# Reading the interface of a minibinder for copper resistance protein C

Target, copper resistance protein C from Pseudomonadota: MMTLAKHGITSLIVGGMLFSSQVLAHAHIDTANPADGANVSSPKTISLTFTESLELPFSGIELTNADGQAVPLGDSALRNKDMTLTAPVTKALTPGEYEIKWHALSTDGHKTDGDYHFNVTP

Starting minibinder: SNAEAAENARFLRWIRDYIRYLKRKYRRIRRDGGGEENPEETLAKIRSMIPRYKRLYAKIAAQ

Predicted starting complex, target first:
Amino acid sequence: MMTLAKHGITSLIVGGMLFSSQVLAHAHIDTANPADGANVSSPKTISLTFTESLELPFSGIELTNADGQAVPLGDSALRNKDMTLTAPVTKALTPGEYEIKWHALSTDGHKTDGDYHFNVTP
Amino acid sequence: SNAEAAENARFLRWIRDYIRYLKRKYRRIRRDGGGEENPEETLAKIRSMIPRYKRLYAKIAAQ
């Protein structure tokens, strides 16, 4: 059974056992556009907002269509104090299901990745 | 885990290669301007980036 690592601050009488008092800072997606599971018209931009500032050279977005083919995106950029990773959708997406895969490295060295799907309506 | 170790190694290689790229770019710009619109500004940015990315490398390597 895996347990989270303990950190420096402990408290407590009842829980006199150590609890994790250390802040585990992670770059998490706060918002995504398109949102996970959304039904949208063809977006002009994919926009992922994280809880931390990112390092652009080590962060990226990949888009795949329902046939498993990579869909080219324009150059990624950072906005919103480097917390929002964007990529232009340079050609209109045909209707269907799409997968976004992303990876990010925060300025504090936290790594994160994930994937989700959205649908483009006719 | 092995998946975490593999992901760390991926990022470490990526950072190492980017630092090497920045060092080569720095030398080129210093030598002949490298086609940069504002070479001095670009050199200053690279000088700040390399130490920062070395620290990120060390931080991930220690995980």
């Amino acid at each position: 059974m895996m347990t989270l690592a303990k950190h420096g601050i402990t408290s407590l009488i009842v829980g006199g056992m150590l609890f994790s008092s250390q802040v585990l800072a992670h770059a998490h997606i706060d918002t995504a556009n398109p949102a996970d599971g959304a039904n949208v018209s063809s977006p002009k931009t994919i926009s992922l907002t994280f809880t931390e500032s990112l390092e652009l050279p080590f962060s990226g977005i990949e888009l795949t269509n329902a046939d498993g083919q990579a869909v080219p995106l324009g150059d990624s950029a950072l906005r919103n104090k480097d917390m929002t990773l964007t990529a232009p959708v340079t050609k209109a997406l045909t209707p269907g299901e799409y997968e976004i895969k992303w990876h990010a490295l925060s300025t504090d060295g936290h790594k994160t990745d994930g994937d989700y799907h959205f649908n483009v309506t006719p | 885990s092995n998946a975490e170790a593999a992901e760390n190694a991926r990022f470490l290689r990526w950072i190492r290669d980017y630092i090497r790229y920045l060092k080569r770019k720095y030398r080129r710009i210093r030598r002949d301007g490298g086609g940069e619109e504002n070479p001095e500004e670009t050199l200053a940015k690279i000088r700040s980036m390399i130490p920062r990315y070395k620290r990120l490398y060390a931080k991930i390597a220690a995980q």

Every structure and outcome here is a computed prediction rather than a measurement.

## The two binder helices and the tail

Step 1 makes N8Q+F11V+W14Y in the binder's first helix. Asn8 hydrogen-bonds to target Lys111, while Phe11 and Trp14 both rest on target Phe58 and His103. Can I order this variant without worrying about losing binding?

Prediction: No, binding likely drops sharply. No reliable pose emerges, perhaps because the smaller side chains cover too little surface. The parent sequence, meaning the best design so far, changes only when a variant beats it.

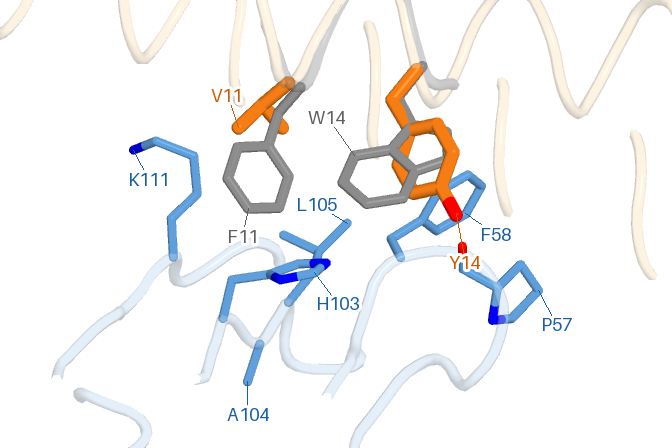
F11V+W14Y overlaid on the parent pose, with old side chains gray, new ones orange and target residues, including Phe58 and His103, blue. Only one of the repeated predictions is pictured each time, with dashes for its possible hydrogen bonds; the text goes by what most predictions agree on, which may be fewer bonds.

Step 2 makes Y53S+I60Q+Q63D. In the second helix, Tyr53 touches target Glu55 and Phe58, and Ile60 touches target Leu105; in the tail, Gln63 hydrogen-bonds to target Gly109 and Lys111. True or false: these substitutions would boost affinity.

Prediction: False; expected affinity falls steeply. The binder cannot be placed with confidence. Polar serine and glutamine may be poor partners for the target's hydrophobic side chains.

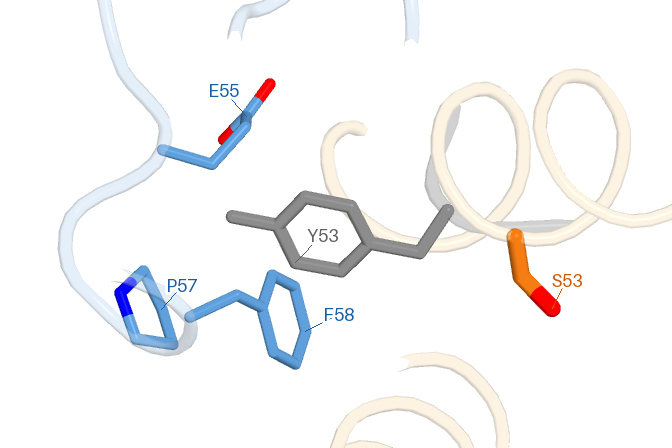
Y53S overlaid on the parent pose, beside target Glu55, Pro57 and Phe58.

Step 3, N8L+K59R, replaces Asn8, the partner of target Lys111, and second-helix Lys59, which hydrogen-bonds to the backbone of target Asp108. Is this favourable or unfavourable for binding?

Prediction: Strongly unfavourable, with no dependable pose. Leucine's side chain cannot hydrogen-bond, which may matter, but its effect cannot be separated from arginine's.

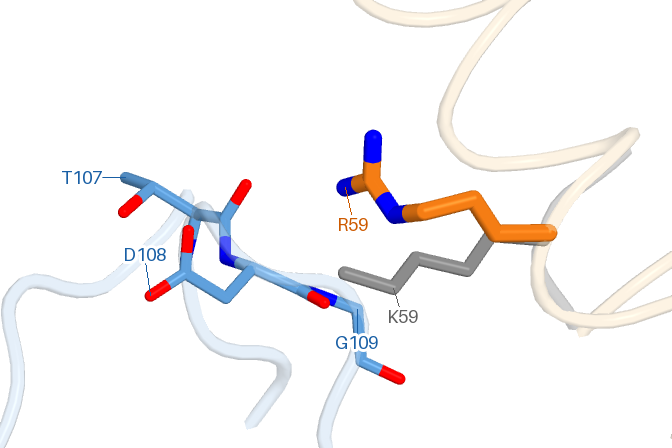
K59R overlaid on the parent pose, near target Thr107, Asp108 and Gly109.

Step 4, N8S+Y53Q, changes Asn8 again, along with Tyr53, which hydrogen-bonds to target Glu55 and leans on target Phe58. Would the complex be more or less stable?

Prediction: Less stable. The binder adopts a different pose in which neither new residue keeps a steady contact. Serine may be too short, and glutamine offers no ring for packing.

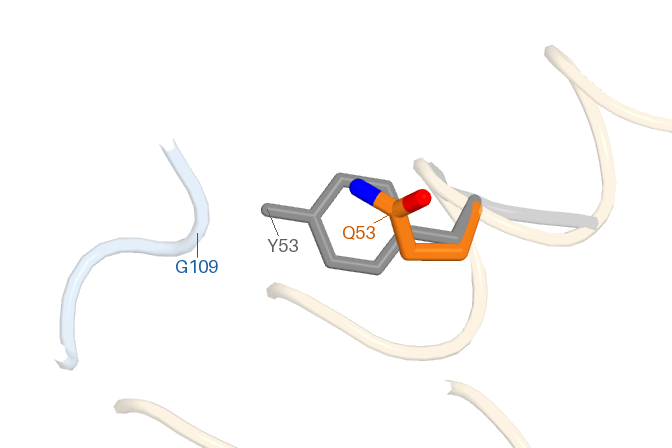
Y53Q near target Gly109, with the parent binder laid onto the new pose.

Step 5 makes L56V+Q63I. Second-helix Leu56 lies against target Glu55, and binder Gln63 hydrogen-bonds to the target's Lys111 and Gly109 backbone. Could this cost the binder some of its grip?

Prediction: Yes, the modelled grip loosens greatly, and the pose is uncertain. Isoleucine cannot replace those hydrogen bonds, while valine is shorter than leucine and less suited to a helix; either could contribute.

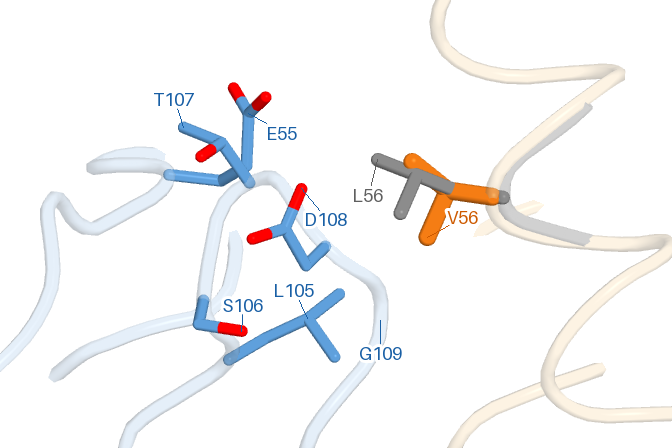
L56V overlaid on the parent pose, near target Glu55, Leu105 and Asp108.

## The first helix and the target's strands

Step 6 makes E7N+F11A. Binder Glu7 touches target Lys111 but sits near the like-charged target Asp113, and binder Phe11 spans the target's Phe58, His103, Ala104, Leu105 and Lys111. Can I order this pair without risking binding?

Prediction: No, binding likely drops. No convincing pose appears. Any relief of charge repulsion is probably outweighed by losing the central ring.

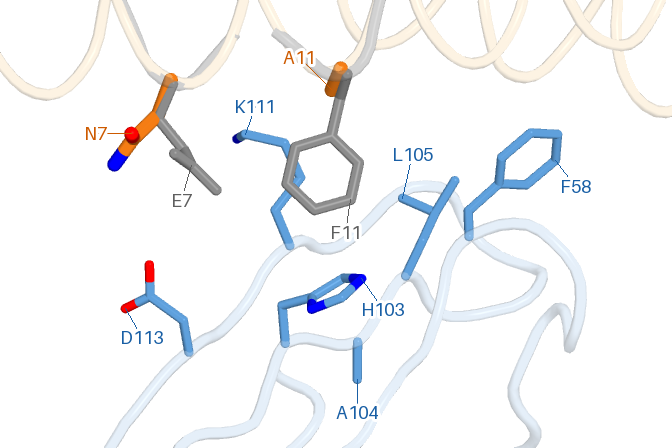
E7N+F11A overlaid on the parent pose, with target Phe58, Leu105, Lys111 and Asp113.

Step 7, E7D+N8H+F11D, replaces Glu7, Asn8 and Phe11, all of which contact target Lys111. True or false: affinity would rise.

Prediction: False; computed affinity goes far down, and the placement is unreliable. Aspartate keeps the negative charge at position 7 and adds another at position 11, where burial against hydrophobic residues is probably costly.

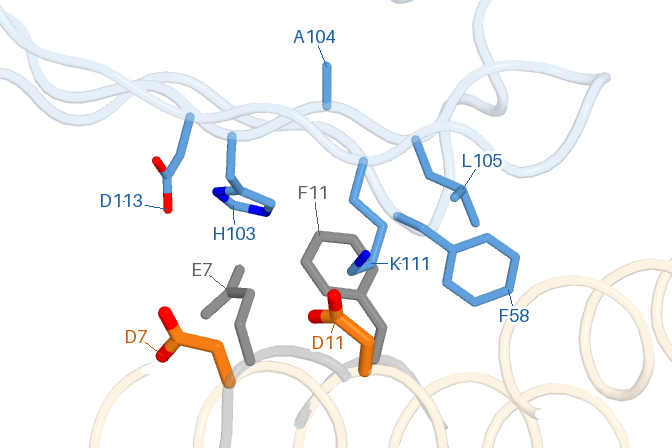
E7D+F11D overlaid on the parent pose, with target Leu105, Lys111 and Asp113.

## Around target Pro57, Phe58 and His103

Step 8 makes R10S+W14N+I15Y in the first helix. Arg10 only grazes target His103, Trp14 covers target Phe58 and His103, and Ile15 meets target Phe58 and Leu105. Is the combination favourable or unfavourable?

Prediction: Very unfavourable. Without a trustworthy pose the cause is uncertain, but asparagine may leave hydrophobic surface uncovered while tyrosine crowds the space isoleucine filled.

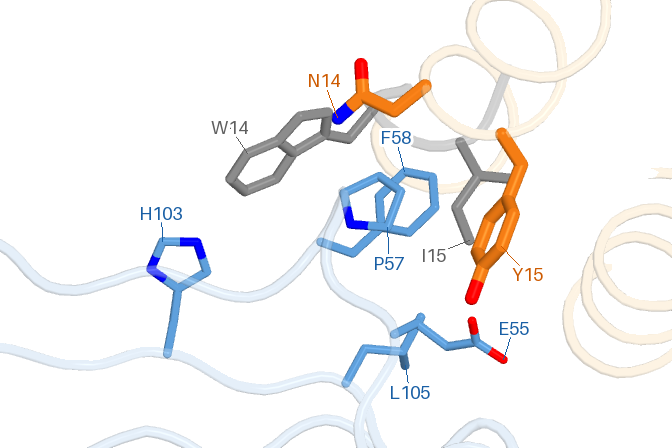
W14N+I15Y beside target Phe58, His103 and Leu105.

Step 9 makes Y18E+L56K. First-helix Tyr18 rests on target Pro57 and Phe58, and binder Leu56 on target Glu55. Would the complex become more or less stable?

Prediction: Much less stable, with no clear binding pose. Lysine could in principle pair with target Glu55, but exchanging packing residues for charged ones seems to cost more than it returns.

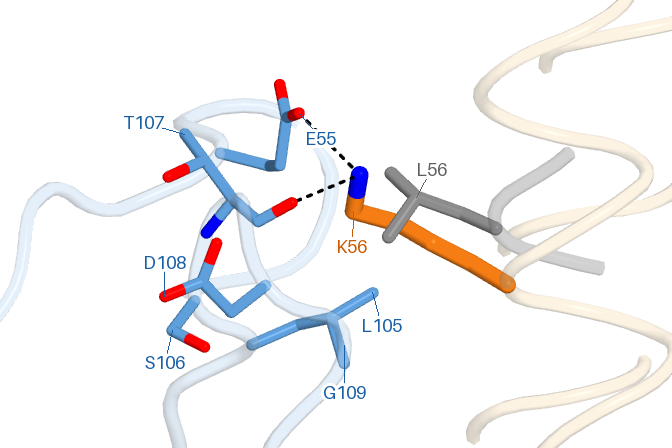
L56K beside target Glu55, Leu105 and Asp108.

Step 10 makes W14M alone, replacing the large ring system that lies on target Phe58 and His103. Could this cost the binder some grip?

Prediction: No, the modelled grip tightens greatly, and W14M joins the parent sequence. Met14 keeps both contacts, while binder Arg10 now packs against target His103 and hydrogen-bonds to it. Slender, flexible methionine plausibly covers the patch while leaving room for arginine.

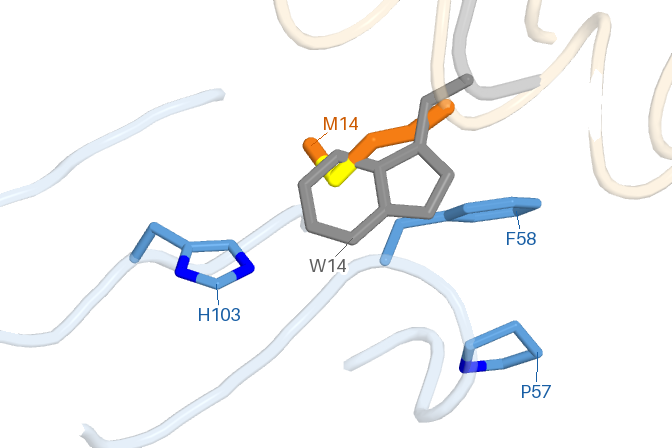
W14M beside target Pro57, Phe58 and His103.

Step 11 makes M14F+Y53N. Met14 touches target Phe58 and His103, while Tyr53 touches target Phe58 and hydrogen-bonds to target Glu55. Can I order this without worrying about binding?

Prediction: No, binding likely drops a long way. In an altered pose, Phe14 meets target Phe58, Leu105 and Lys111, and binder Asn53 has no lasting contact. The rigid new ring, the lost tyrosine or both may drive the shift.

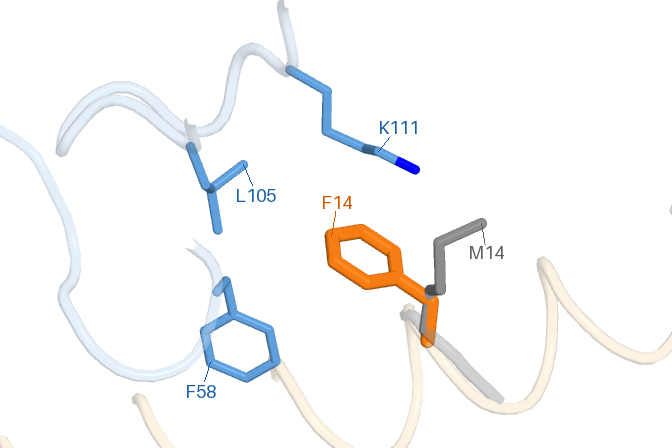
M14F with target Phe58, Leu105 and Lys111, the parent binder laid onto the new pose.

## Where both helices meet target Phe58

Step 12 makes F11L+I15Y+Y53R. Phe11 lies across target His103, Ala104, Leu105 and Lys111, while binder Ile15 and Tyr53 both touch target Phe58. True or false: this would boost affinity.

Prediction: False; expected affinity falls heavily, and no pose is well defined. Reshaping the hydrophobic cluster while adding a charge probably spoils its fit.

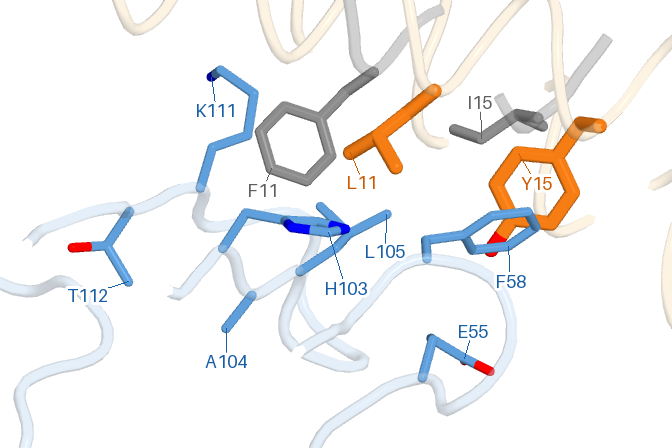
F11L+I15Y overlaid on the parent pose, with target Phe58, His103 and Leu105.

Step 13 makes Y53F+Q63E. Tyr53 hydrogen-bonds to target Glu55 while resting on target Phe58, and the tail's Gln63 hydrogen-bonds to target Lys111. Is the pair favourable or unfavourable?

Prediction: Favourable, so both substitutions enter the parent sequence. Phe53 stays on target Phe58 and Glu63 forms a salt bridge with target Lys111, although binder Leu56 loses contact with target Leu105. The hydroxyl appears dispensable and the charge pairing may help, but neither substitution is tested alone.

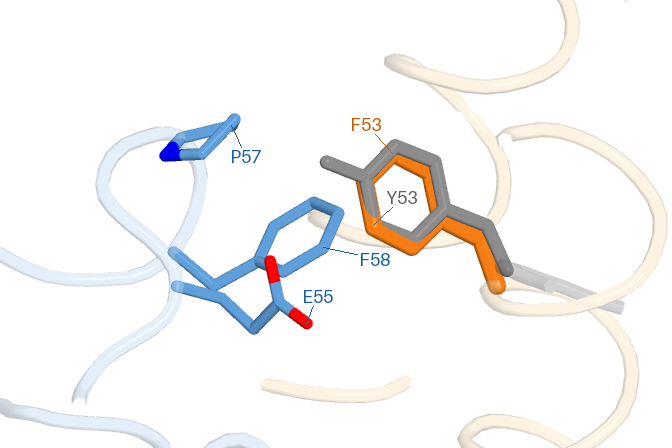
Y53F beside target Glu55, Pro57 and Phe58.

Step 14 makes F11V+Y18F+F53T. Phe11 covers the target's strands, Tyr18 touches target Pro57 and Phe58, and Phe53 also touches target Phe58. Would the complex be more or less stable?

Prediction: Far less stable, with no reliable placement. Y18F is conservative, so the likelier cause is replacing the other rings with small, beta-branched side chains.

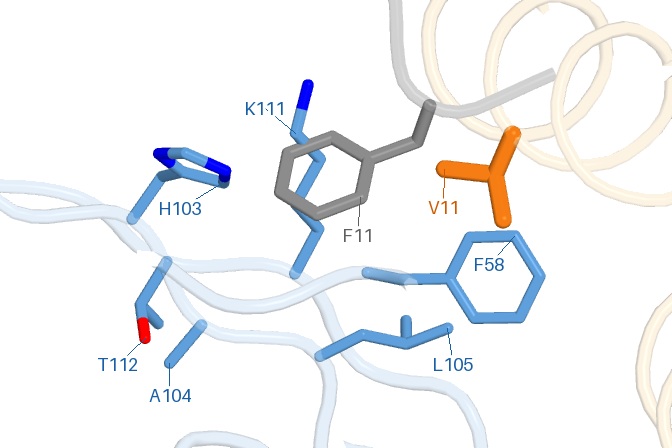
F11V beside target His103, Ala104, Leu105 and Lys111.

Step 15, N8D+F11E, replaces Asn8, hydrogen-bonded to target Lys111, and Phe11, which lies against that lysine and the neighbouring strand. Could the binder lose some grip?

Prediction: Yes, the computed grip loosens severely, and the pose is unresolved. A nearby positive charge apparently cannot compensate for putting an acid in a hydrophobic site.

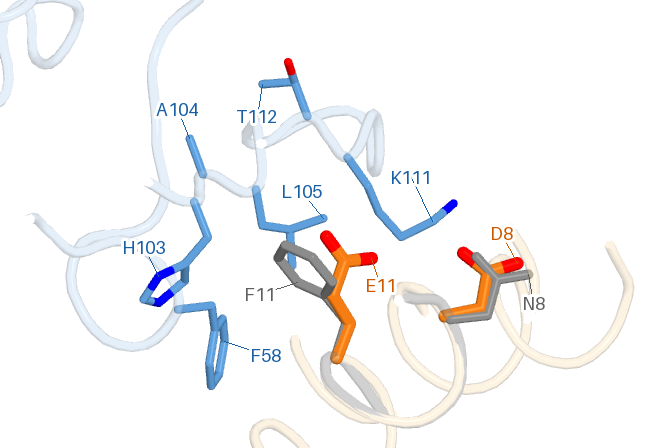
N8D+F11E overlaid on the parent pose, with target His103, Leu105 and Lys111.

Step 16 makes M14L+F53M. Both old residues contact target Phe58, and Met14 also reaches target His103. Can I order these substitutions without fear of losing binding?

Prediction: No, binding likely drops sharply. Both new residues still touch target Phe58, and binder Ile60 gains contact with target Gly109, but binder positions 10, 11 and 14 all lose target His103. This suggests that side-chain shape matters here as well as hydrophobicity.

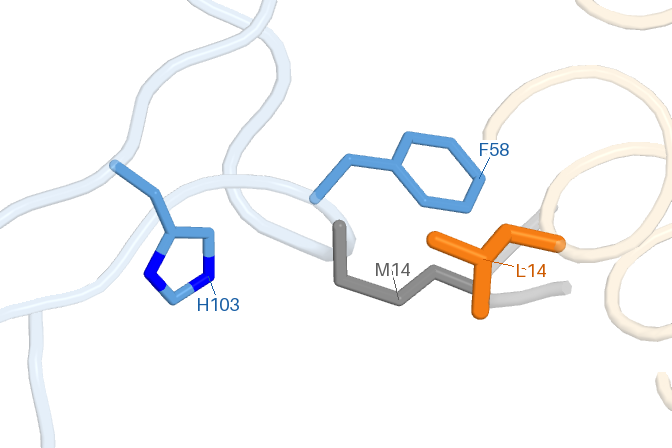
M14L beside target Phe58 and His103.

Step 17 makes N8L+M14Q+I15Y. Asn8 hydrogen-bonds to target Lys111, while Met14 and Ile15 together cover target Phe58, His103 and Leu105. True or false: affinity would increase.

Prediction: False; modelled affinity is much lower, with no credible pose. N8L and I15Y each appeared in earlier losing combinations, and glutamine is more polar than methionine, so any of them could contribute.

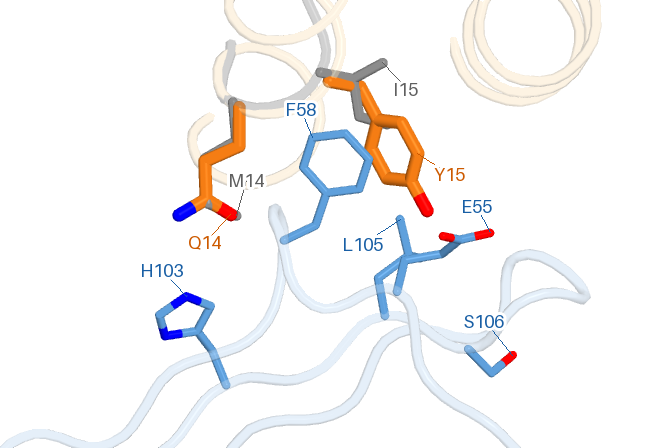
M14Q+I15Y overlaid on the parent pose, with target Phe58, His103 and Leu105.

## The aromatic patch and its charged rim

Step 18 makes R10Q+F53W. Arg10 hydrogen-bonds to target His103 and forms a salt bridge with target Glu62, while Phe53 rests on target Phe58. Is this favourable or unfavourable?

Prediction: Strongly unfavourable, and the binder's position is uncertain. Glutamine cannot keep the salt bridge, and tryptophan may be too bulky.

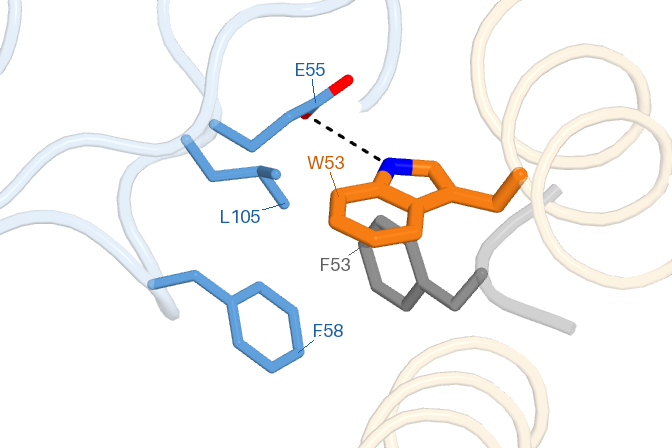
F53W beside target Glu55, Phe58 and Leu105.

Step 19 makes E7L+Y18H+M49D. Glu7 touches target Lys111 close to target Asp113, Tyr18 lies on target Pro57 and Phe58, and second-helix Met49 has no consistent target contact. Would the complex be more or less stable?

Prediction: More stable, and all three substitutions are kept. Leu7 packs against target Lys111 and Asp113, His18 preserves tyrosine's contacts, and Asp49 makes no steady contact. Binder Phe11 also regains target Phe58. Removing charge repulsion at position 7 is a plausible reason, though this step does not isolate it.

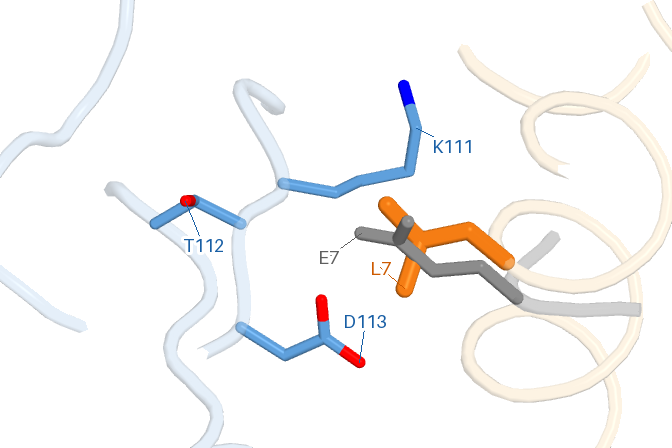
E7L beside target Lys111, Thr112 and Asp113.

## The whole interface

The best design carries E7L+W14M+Y18H+M49D+Y53F+Q63E and is predicted, with a confident interface, to bind far better than the start.

Its sequence: SNAEAALNARFLRMIRDHIRYLKRKYRRIRRDGGGEENPEETLAKIRSDIPRFKRLYAKIAAE

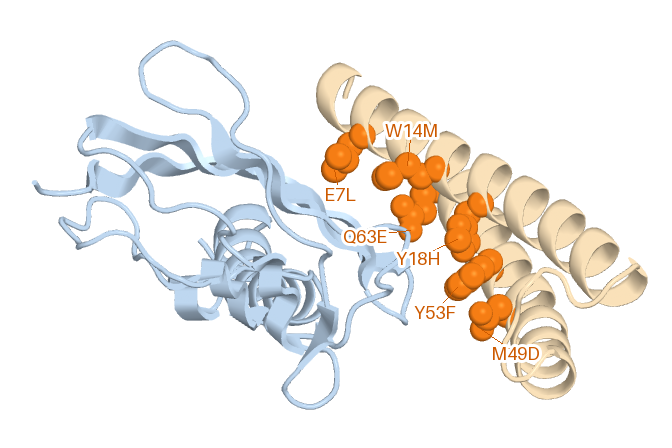
The final complex, with the target pale blue, the binder pale orange and side chains that differ from the start as orange spheres.

The predictions favour a closely fitted hydrophobic centre over target Phe58, His103 and Leu105, built from binder Phe11, Met14, Ile15 and Phe53. Flexible methionine at position 14 has the clearest support, since W14M is the only substitution made alone. A ring at binder position 18 covers target Pro57 and Phe58, while binder Leu56 and Ile60 extend the packing.

Around that centre, they favour complementary polar partners: Arg10 for target His103 and a nearby acid (Asp113 in the final design), Asn8 and Glu63 for target Lys111, Arg52 for target Glu55, and Lys59 for the backbone of target Asp108. Uncharged leucine appears to suit position 7, beside target Asp113.

The predictions argue against small or acidic residues at binder position 11, tyrosine at 15, polar non-aromatic residues at 14 or 53, and changes that release target His103. These warnings come from combined substitutions, so they mark risks without settling the cost of any single residue.